# Refining a minibinder against Immunity protein 50

The starting design was a 77-residue minibinder that paired its strands with those of Immunity protein 50 from Bacillales.

Target sequence, possibly one domain of the protein: MWYSALERTHFLKNLYNDVPELKNVRIGEFSVQDEGQIVSISFDMPYYADNPPEKWVKQGYNTINVRLDFTAIRELSLKSGSQDFRGNIEINKDESDLLQIEITGTINAFIKAESGFLQSVEGYINGNLF

Starting binder sequence: MRRRTIIVFEPENPLVELILRLSEDAVIFPLNIDGEEEIFVIERSRYEAKDLTIRFTREGGRPKPRIVLELVEREED

Computed backbone of the complex, before any changes:
Amino acid sequence: MWYSALERTHFLKNLYNDVPELKNVRIGEFSVQDEGQIVSISFDMPYYADNPPEKWVKQGYNTINVRLDFTAIRELSLKSGSQDFRGNIEINKDESDLLQIEITGTINAFIKAESGFLQSVEGYINGNLF
Amino acid sequence: MRRRTIIVFEPENPLVELILRLSEDAVIFPLNIDGEEEIFVIERSRYEAKDLTIRFTREGGRPKPRIVLELVEREED
């Protein structure tokens, strides 16, 4: 699973019966912070929670945005497309125990980092689903 | 007071290409914006904080990336 090598995944795993693969997901933000050597990616989950908190139900949320932070960056490349901002996200560890993050789609990115964690999981309303 | 510089790019062509190269003395990232490559060399000795953000948003239904580079200069003695 894409989240297996990440830290702080408990809340995300509770939202779903089975956490979905990240296929053709909307990429919302990509950032680089040089002081901590942190790269952040935010994206929407492919579908809403199976088990949403009551507060999210009361707010009428229909979409989940996830932010991942990767630290101690060794490599980084990113190229965006001209028509859409989507990709498949794969996260694996190599034999040197480094994380390799690959995004393929209308956004292509590669990140090599020493560690990664789930920074936030937030519900919101995506008007395109009405 | 430390100087903060914010640079904003709003390319007309949504194609953005970024490659991060790290060296002992600098962070080097060429950006390809609107078919032109600009090379940003950010010297570690001059800047204590360097934040680059790309938001993948839409305006009027069209893809519109917004690129923000924020720099904080180190104080000199």
């Amino acid at each position: 699973m894409w989240y297996s090598a990440l830290e702080r995944t408990h809340f995300l795993k509770n939202l779903y019966n089975d956490v979905p693969e990240l296929k053709n997901v909307r990429i919302g933000e990509f950032s680089v912070q040089d002081e901590g050597q942190i790269v952040s990616i935010s994206f929407d989950m492919p579908y809403y929670a199976d088990n949403p908190p009551e507060k999210w139900v009361k707010q009428g949320y229909n979409t989940i945005n996830v932010r991942l932070d990767f630290t101690a960056i060794r490599e980084l490349s990113l190229k965006s497309g001209s028509q859409d901002f989507r990709g498949n996200i794969e996260i694996n560890k190599d034999e040197s125990d480094l994380l390799q993050i690959e995004i393929t789609g209308t956004i292509n990115a590669f990140i090599k980092a020493e560690s990664g964690f789930l920074q936030s999981v937030e519900g919101y309303i995506n008007g395109n689903l009405f | 007071m430390r100087r903060r510089t914010i640079i904003v790019f709003e390319p007309e062509n949504p194609l953005v290409e970024l490659i991060l190269r790290l060296s002992e003395d600098a962070v080097i990232f060429p950006l390809n914006i609107d078919g032109e490559e600009e090379i940003f060399v950010i010297e570690r000795s001059r800047y204590e904080a360097k934040d680059l953000t790309i938001r993948f948003t839409r305006e009027g239904g069209r893809p519109k990336p917004r690129i923000v580079l924020e720099l904080v200069e180190r104080e000199e003695d």

Every structure and effect on binding described here came from computation, not experiment. Residues belong to the binder unless marked as the target's.

The binder's second strand made backbone hydrogen bonds with target Leu76, Leu78 and Ser80, and its fifth strand did so with target Gly28, Phe30 and Val32. Phe56 lay against a hydrophobic patch including target Ile27, Phe30, Phe85 and Ile107, while Arg55 and Arg58 formed salt bridges with target Glu29 and Asp84, respectively. Each variant was built from, and compared with, the best design so far, called the incumbent.

## 1. Arginine in place of Glu17

With this replacement, predicted binding appeared diminished. Glu17, on the second strand, had rested against target Lys79, so arginine may have introduced charge repulsion. The variant could not be placed reliably, which left that explanation untested, and it was discarded.

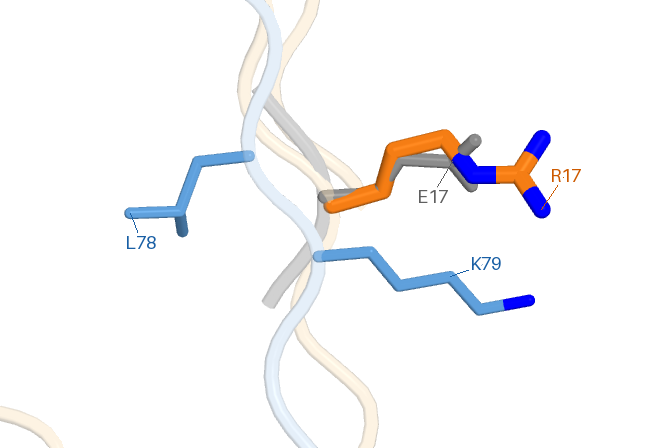
Arginine in place of Glu17, overlaid on the incumbent's pose near target Leu78 and Lys79, with the old side chain gray, the new one orange and target residues blue. These views use one predicted model apiece and draw its polar contacts as dashes; the text goes by what most predictions agree on, which may be fewer bonds.

## 2. Leucine in place of Pro30

For modelled binding, leucine was highly beneficial, and the variant became the incumbent. Neither residue touched the target consistently, so contacts did not explain the gain. Proline lacks a backbone amide hydrogen, and replacing it may have regularized the third strand.

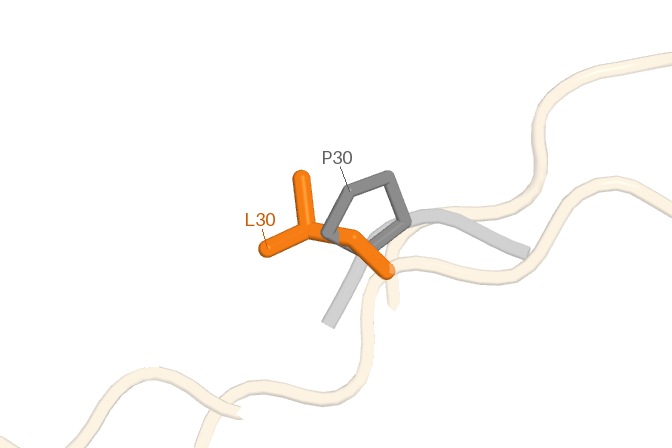
Leucine in place of Pro30, with no target residue near enough to draw.

## 3. Threonine in place of both Arg55 and Pro63

Scoring this pair suggested much poorer binding, and it was dropped. Thr55 lost the salt bridge to target Glu29, and neighboring Phe56 lost some packing. On the sixth strand, Thr63 kept contact with target Phe85 and added a hydrogen bond to the backbone of target Gln83. The lost charge pair was a plausible cause, although neither replacement was tested alone.

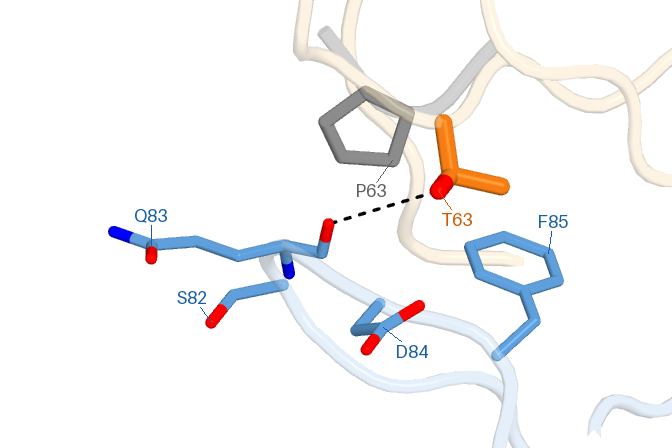
Threonine in place of Pro63, beside target Ser82, Gln83, Asp84 and Phe85.

## 4. Alanine in place of Val16

The computed effect was strongly unfavorable, so valine stayed. Val16 had bonded through its backbone to target Ser80. Alanine could make the same bonds, yet no dependable binding arrangement emerged; its weaker preference for strands may have loosened the pairing.

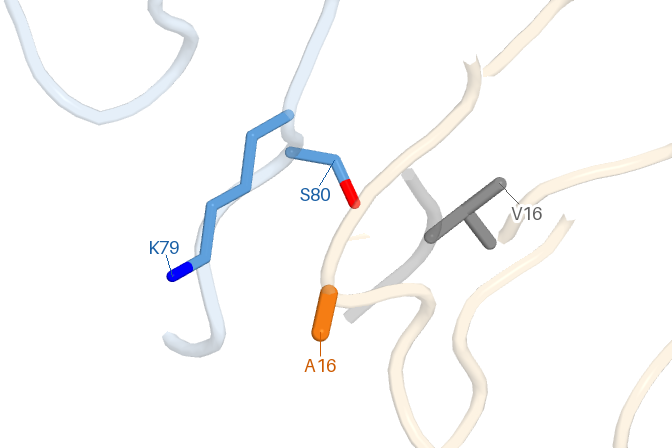
Alanine in place of Val16, overlaid on the incumbent's pose near target Lys79 and Ser80.

## 5. Histidine in place of Arg44

With histidine introduced, binding was expected to be reduced. From its loop, Arg44 had formed a salt bridge with target Glu35 and a hydrogen bond to that residue's backbone. Histidine, shorter and usually uncharged, merely leaned against it, which probably accounted for the loss. Arginine was retained.

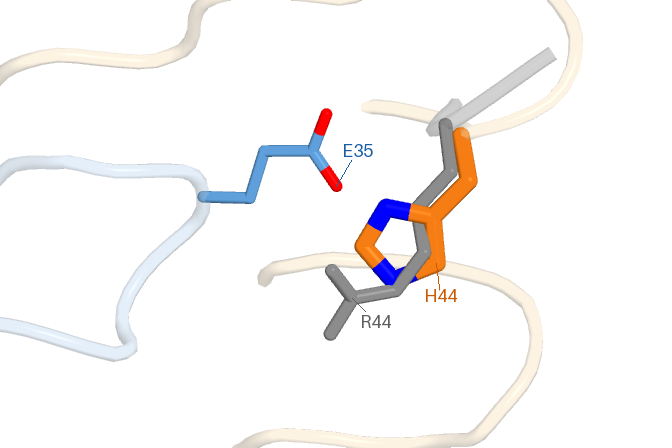
Histidine in place of Arg44, beside target Glu35.

## 6. Alanine in place of Pro14 and proline in place of Leu30

In the presence of both replacements, modelled binding appeared weaker, and the incumbent stood. Ala14 preserved the loop's backbone hydrogen bond to target Ser80 but lost contact with target Ser82. Restoring Pro30 undid an earlier gain, so the decline could not be assigned to alanine.

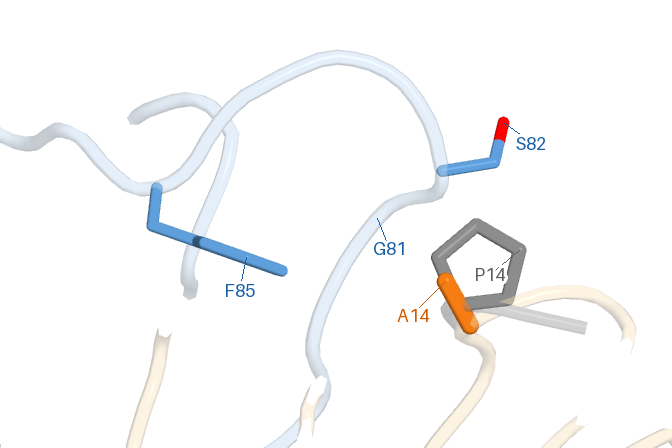
Alanine in place of Pro14, near target Gly81, Ser82 and Phe85.

## 7. Phenylalanine in place of both Leu52 and Lys64

For predicted binding, this pair was severely detrimental and was rejected. Leu52 had paired its backbone with target Val32, whereas Lys64 had only grazed target Phe85. The rings may have disturbed the fifth and sixth strands, but the modelled complex was too uncertain to reveal a cause.

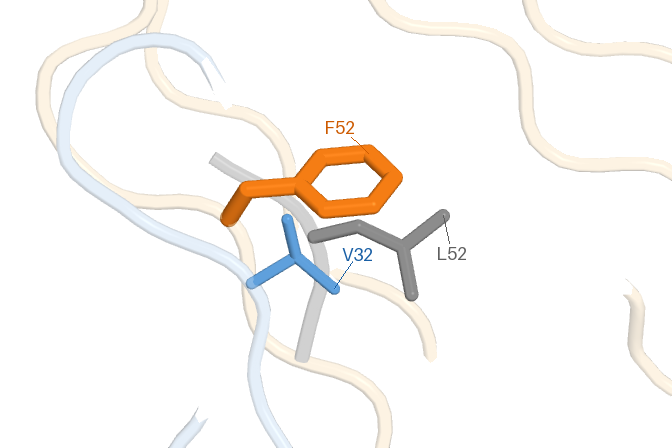
Phenylalanine in place of Leu52, overlaid on the incumbent's pose near target Val32.

## 8. Phenylalanine in place of Leu22 and aspartate in place of Phe29

The calculation suggested far poorer binding, and neither replacement was kept. Leu22 had lain against target Gly36 and Phe29 against target Val32, but the variant found no convincing placement. A charge beside nonpolar valine could have been costly, as could extra bulk at position 22.

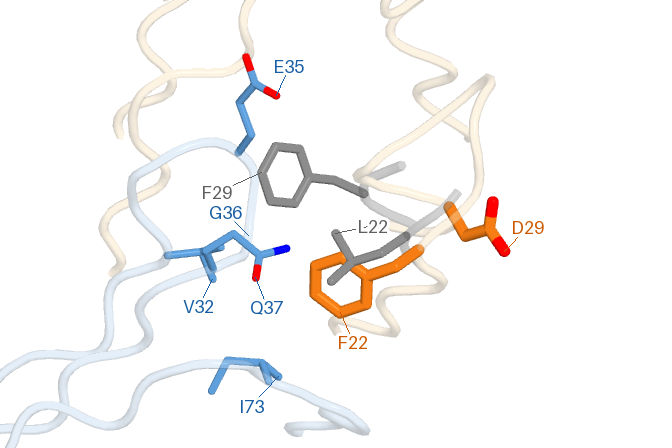
Phenylalanine in place of Leu22 and aspartate in place of Phe29, near target Val32, Glu35, Gly36, Gln37 and Ile73.

## 9. Valine in place of Phe56 and glutamine in place of Arg74

The predicted effect was very unfavorable, leaving the incumbent unchanged. Valine was probably too small to cover the hydrophobic patch beneath Phe56, and neutral glutamine could not reproduce the salt bridge from Arg74 to target Glu35. The variant's position was uncertain, and the two effects could not be separated.

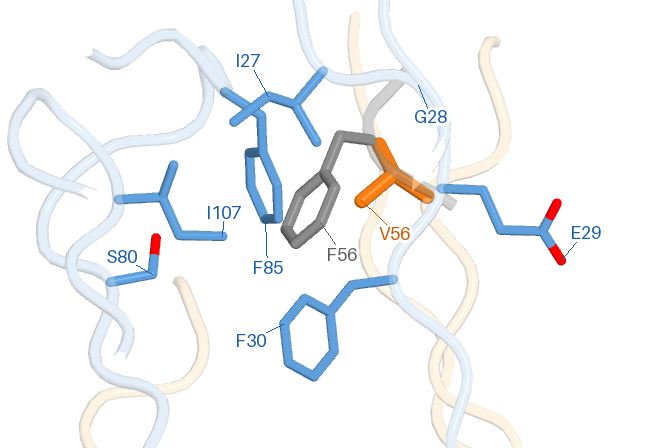
Valine in place of Phe56, among target Ile27, Gly28, Glu29, Phe30, Ser80, Phe85 and Ile107.

## 10. Lysine in place of Leu22 and valine in place of Ile54

With both applied, computed binding was roughly maintained, and the incumbent remained. Lys22 kept the contact with target Gly36 and added hydrogen bonds to the backbones of target Gly36 and Ile73. Val54 preserved strand pairing with target Phe30. Either both replacements mattered little or their effects cancelled.

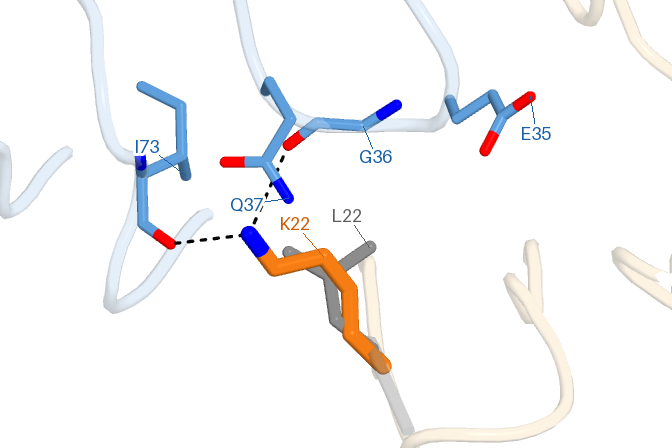
Lysine in place of Leu22, near target Glu35, Gly36, Gln37 and Ile73.

## 11. Lysine in place of Leu22

With lysine alone, predicted binding appeared enhanced, making this variant the incumbent. The same hydrogen bonds formed, and Leu20 gained contact with target Gly36. Lysine's long chain and terminal amino group seemed well suited to reaching backbone carbonyls. By comparison, the smaller Val54 had probably offset this benefit in the preceding variant.

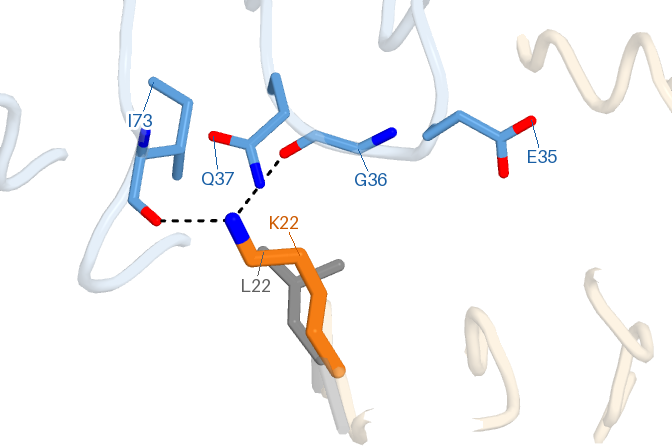
Lysine in place of Leu22, beside target Glu35, Gly36, Gln37 and Ile73.

## 12. Histidine in place of Leu15

For modelled binding, histidine was detrimental and was not kept. Both side chains at this loop position rested on target Gly81 and Ser82. Nearby, Pro14 gained contact with target Phe85, while Glu17 lost a salt bridge to target Lys79. That loss may have contributed, but the direct contacts offered no explanation.

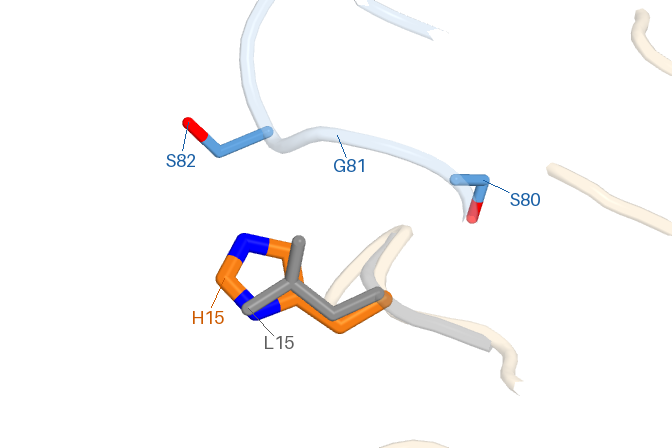
Histidine in place of Leu15, near target Ser80, Gly81 and Ser82.

## 13. Glutamine in place of Arg44

Scoring this replacement suggested much weaker binding, so arginine again stayed. Glutamine only brushed target Glu35, losing both the salt bridge and the hydrogen bond. Together with the histidine variant, this implied that the site favored a long, positively charged side chain.

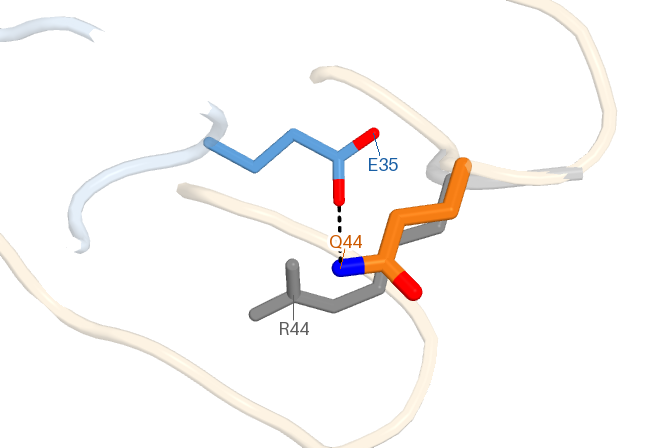
Glutamine in place of Arg44, beside target Glu35.

## 14. Leucine in place of Asp51

The computed effect was essentially null, and the incumbent stood. On the fifth strand, Asp51 had lain against target Gln33, while leucine made only glancing contact with target Ser31, Val32 and Gln33. A negative charge therefore seemed dispensable here.

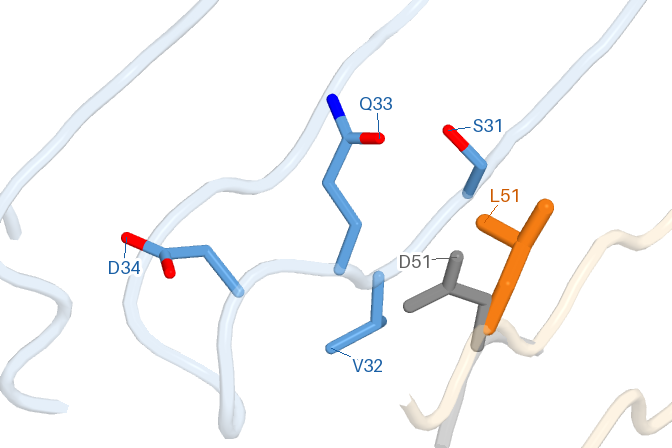
Leucine in place of Asp51, near target Ser31, Val32, Gln33 and Asp34.

## 15. Glutamate in place of Asp51 and valine in place of Pro65

With this pair applied, binding was predicted to improve, and both entered the incumbent. Glu51 still touched target Gln33, whereas Val65 gave up proline's contact with target Phe85. Ala49 gained backbone pairing with target Glu35, and Glu48 and Pro14 gained packing, although other contacts disappeared, including the salt bridge from Glu17 to target Lys79. Extended strand pairing may have explained the gain, but neither replacement could be credited alone.

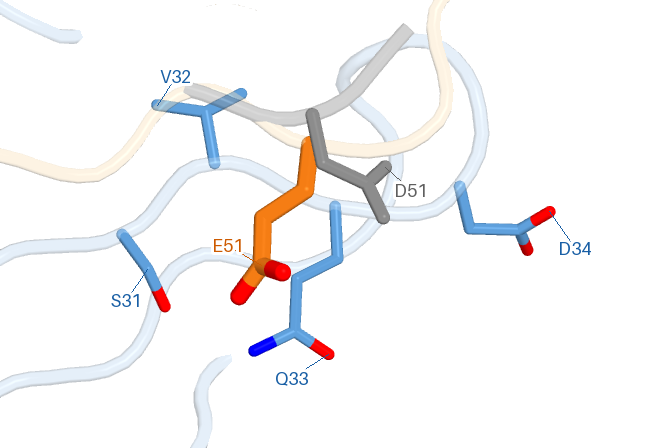
Glutamate in place of Asp51, near target Ser31, Val32, Gln33 and Asp34.

## 16. Serine in place of Lys22

In the presence of serine, modelled binding appeared diminished, and lysine was retained. Serine was apparently too short to reach the backbones of target Gly36 and Ile73. Ala49 also lost its pairing with target Glu35, and a new salt bridge from Lys50 to that residue seemingly did not compensate.

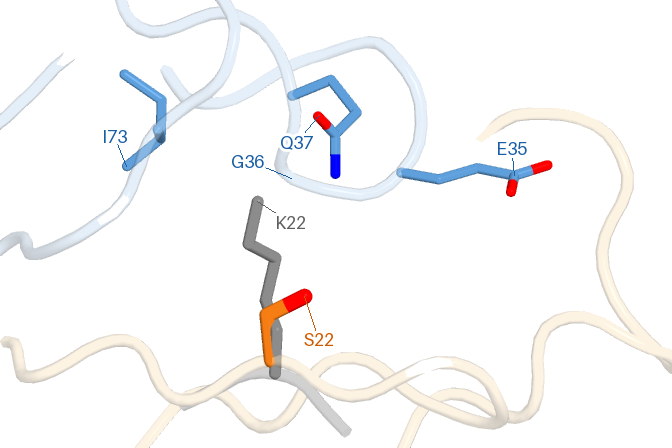
Serine in place of Lys22, near target Glu35, Gly36, Gln37 and Ile73.

## The final design and the target's preferences

The best design was variant 15, carrying Lys22, Leu30, Glu51 and Val65. Its interface was modelled with confidence, and its predicted binding was far better than that of the starting design.

Final binder sequence: MRRRTIIVFEPENPLVELILRKSEDAVIFLLNIDGEEEIFVIERSRYEAKELTIRFTREGGRPKVRIVLELVEREED

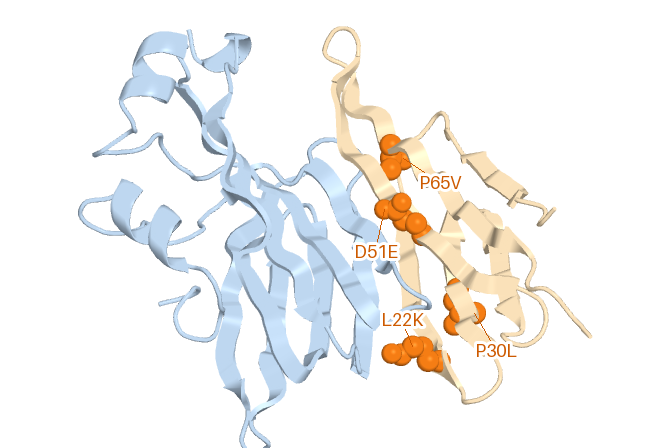
The whole final complex, with the target pale blue, the binder pale orange and side chains that differ from the start as orange spheres.

The predictions favored a binder that paired with both target strand edges, through Val16, Leu18 and Leu20 on one side and Ala49, Lys50, Leu52, Ile54 and Phe56 on the other. Single replacements supported strand-forming valine at position 16, leucine at 15 and 30, glutamate at 17 beside target Lys79, lysine at 22 to reach the target backbone, and arginine at 44 to meet target Glu35.

Paired replacements suggested, less certainly, aromatic side chains at 29 and 56 for hydrophobic packing, isoleucine at 54, and arginines at 55 and 74 opposite the target's acidic residues. Glu51 and Val65 were favored together. The predictions argued against proline at 30, against shortening or neutralizing the basic side chains that reached the target, and against placing a positive charge beside target Lys79.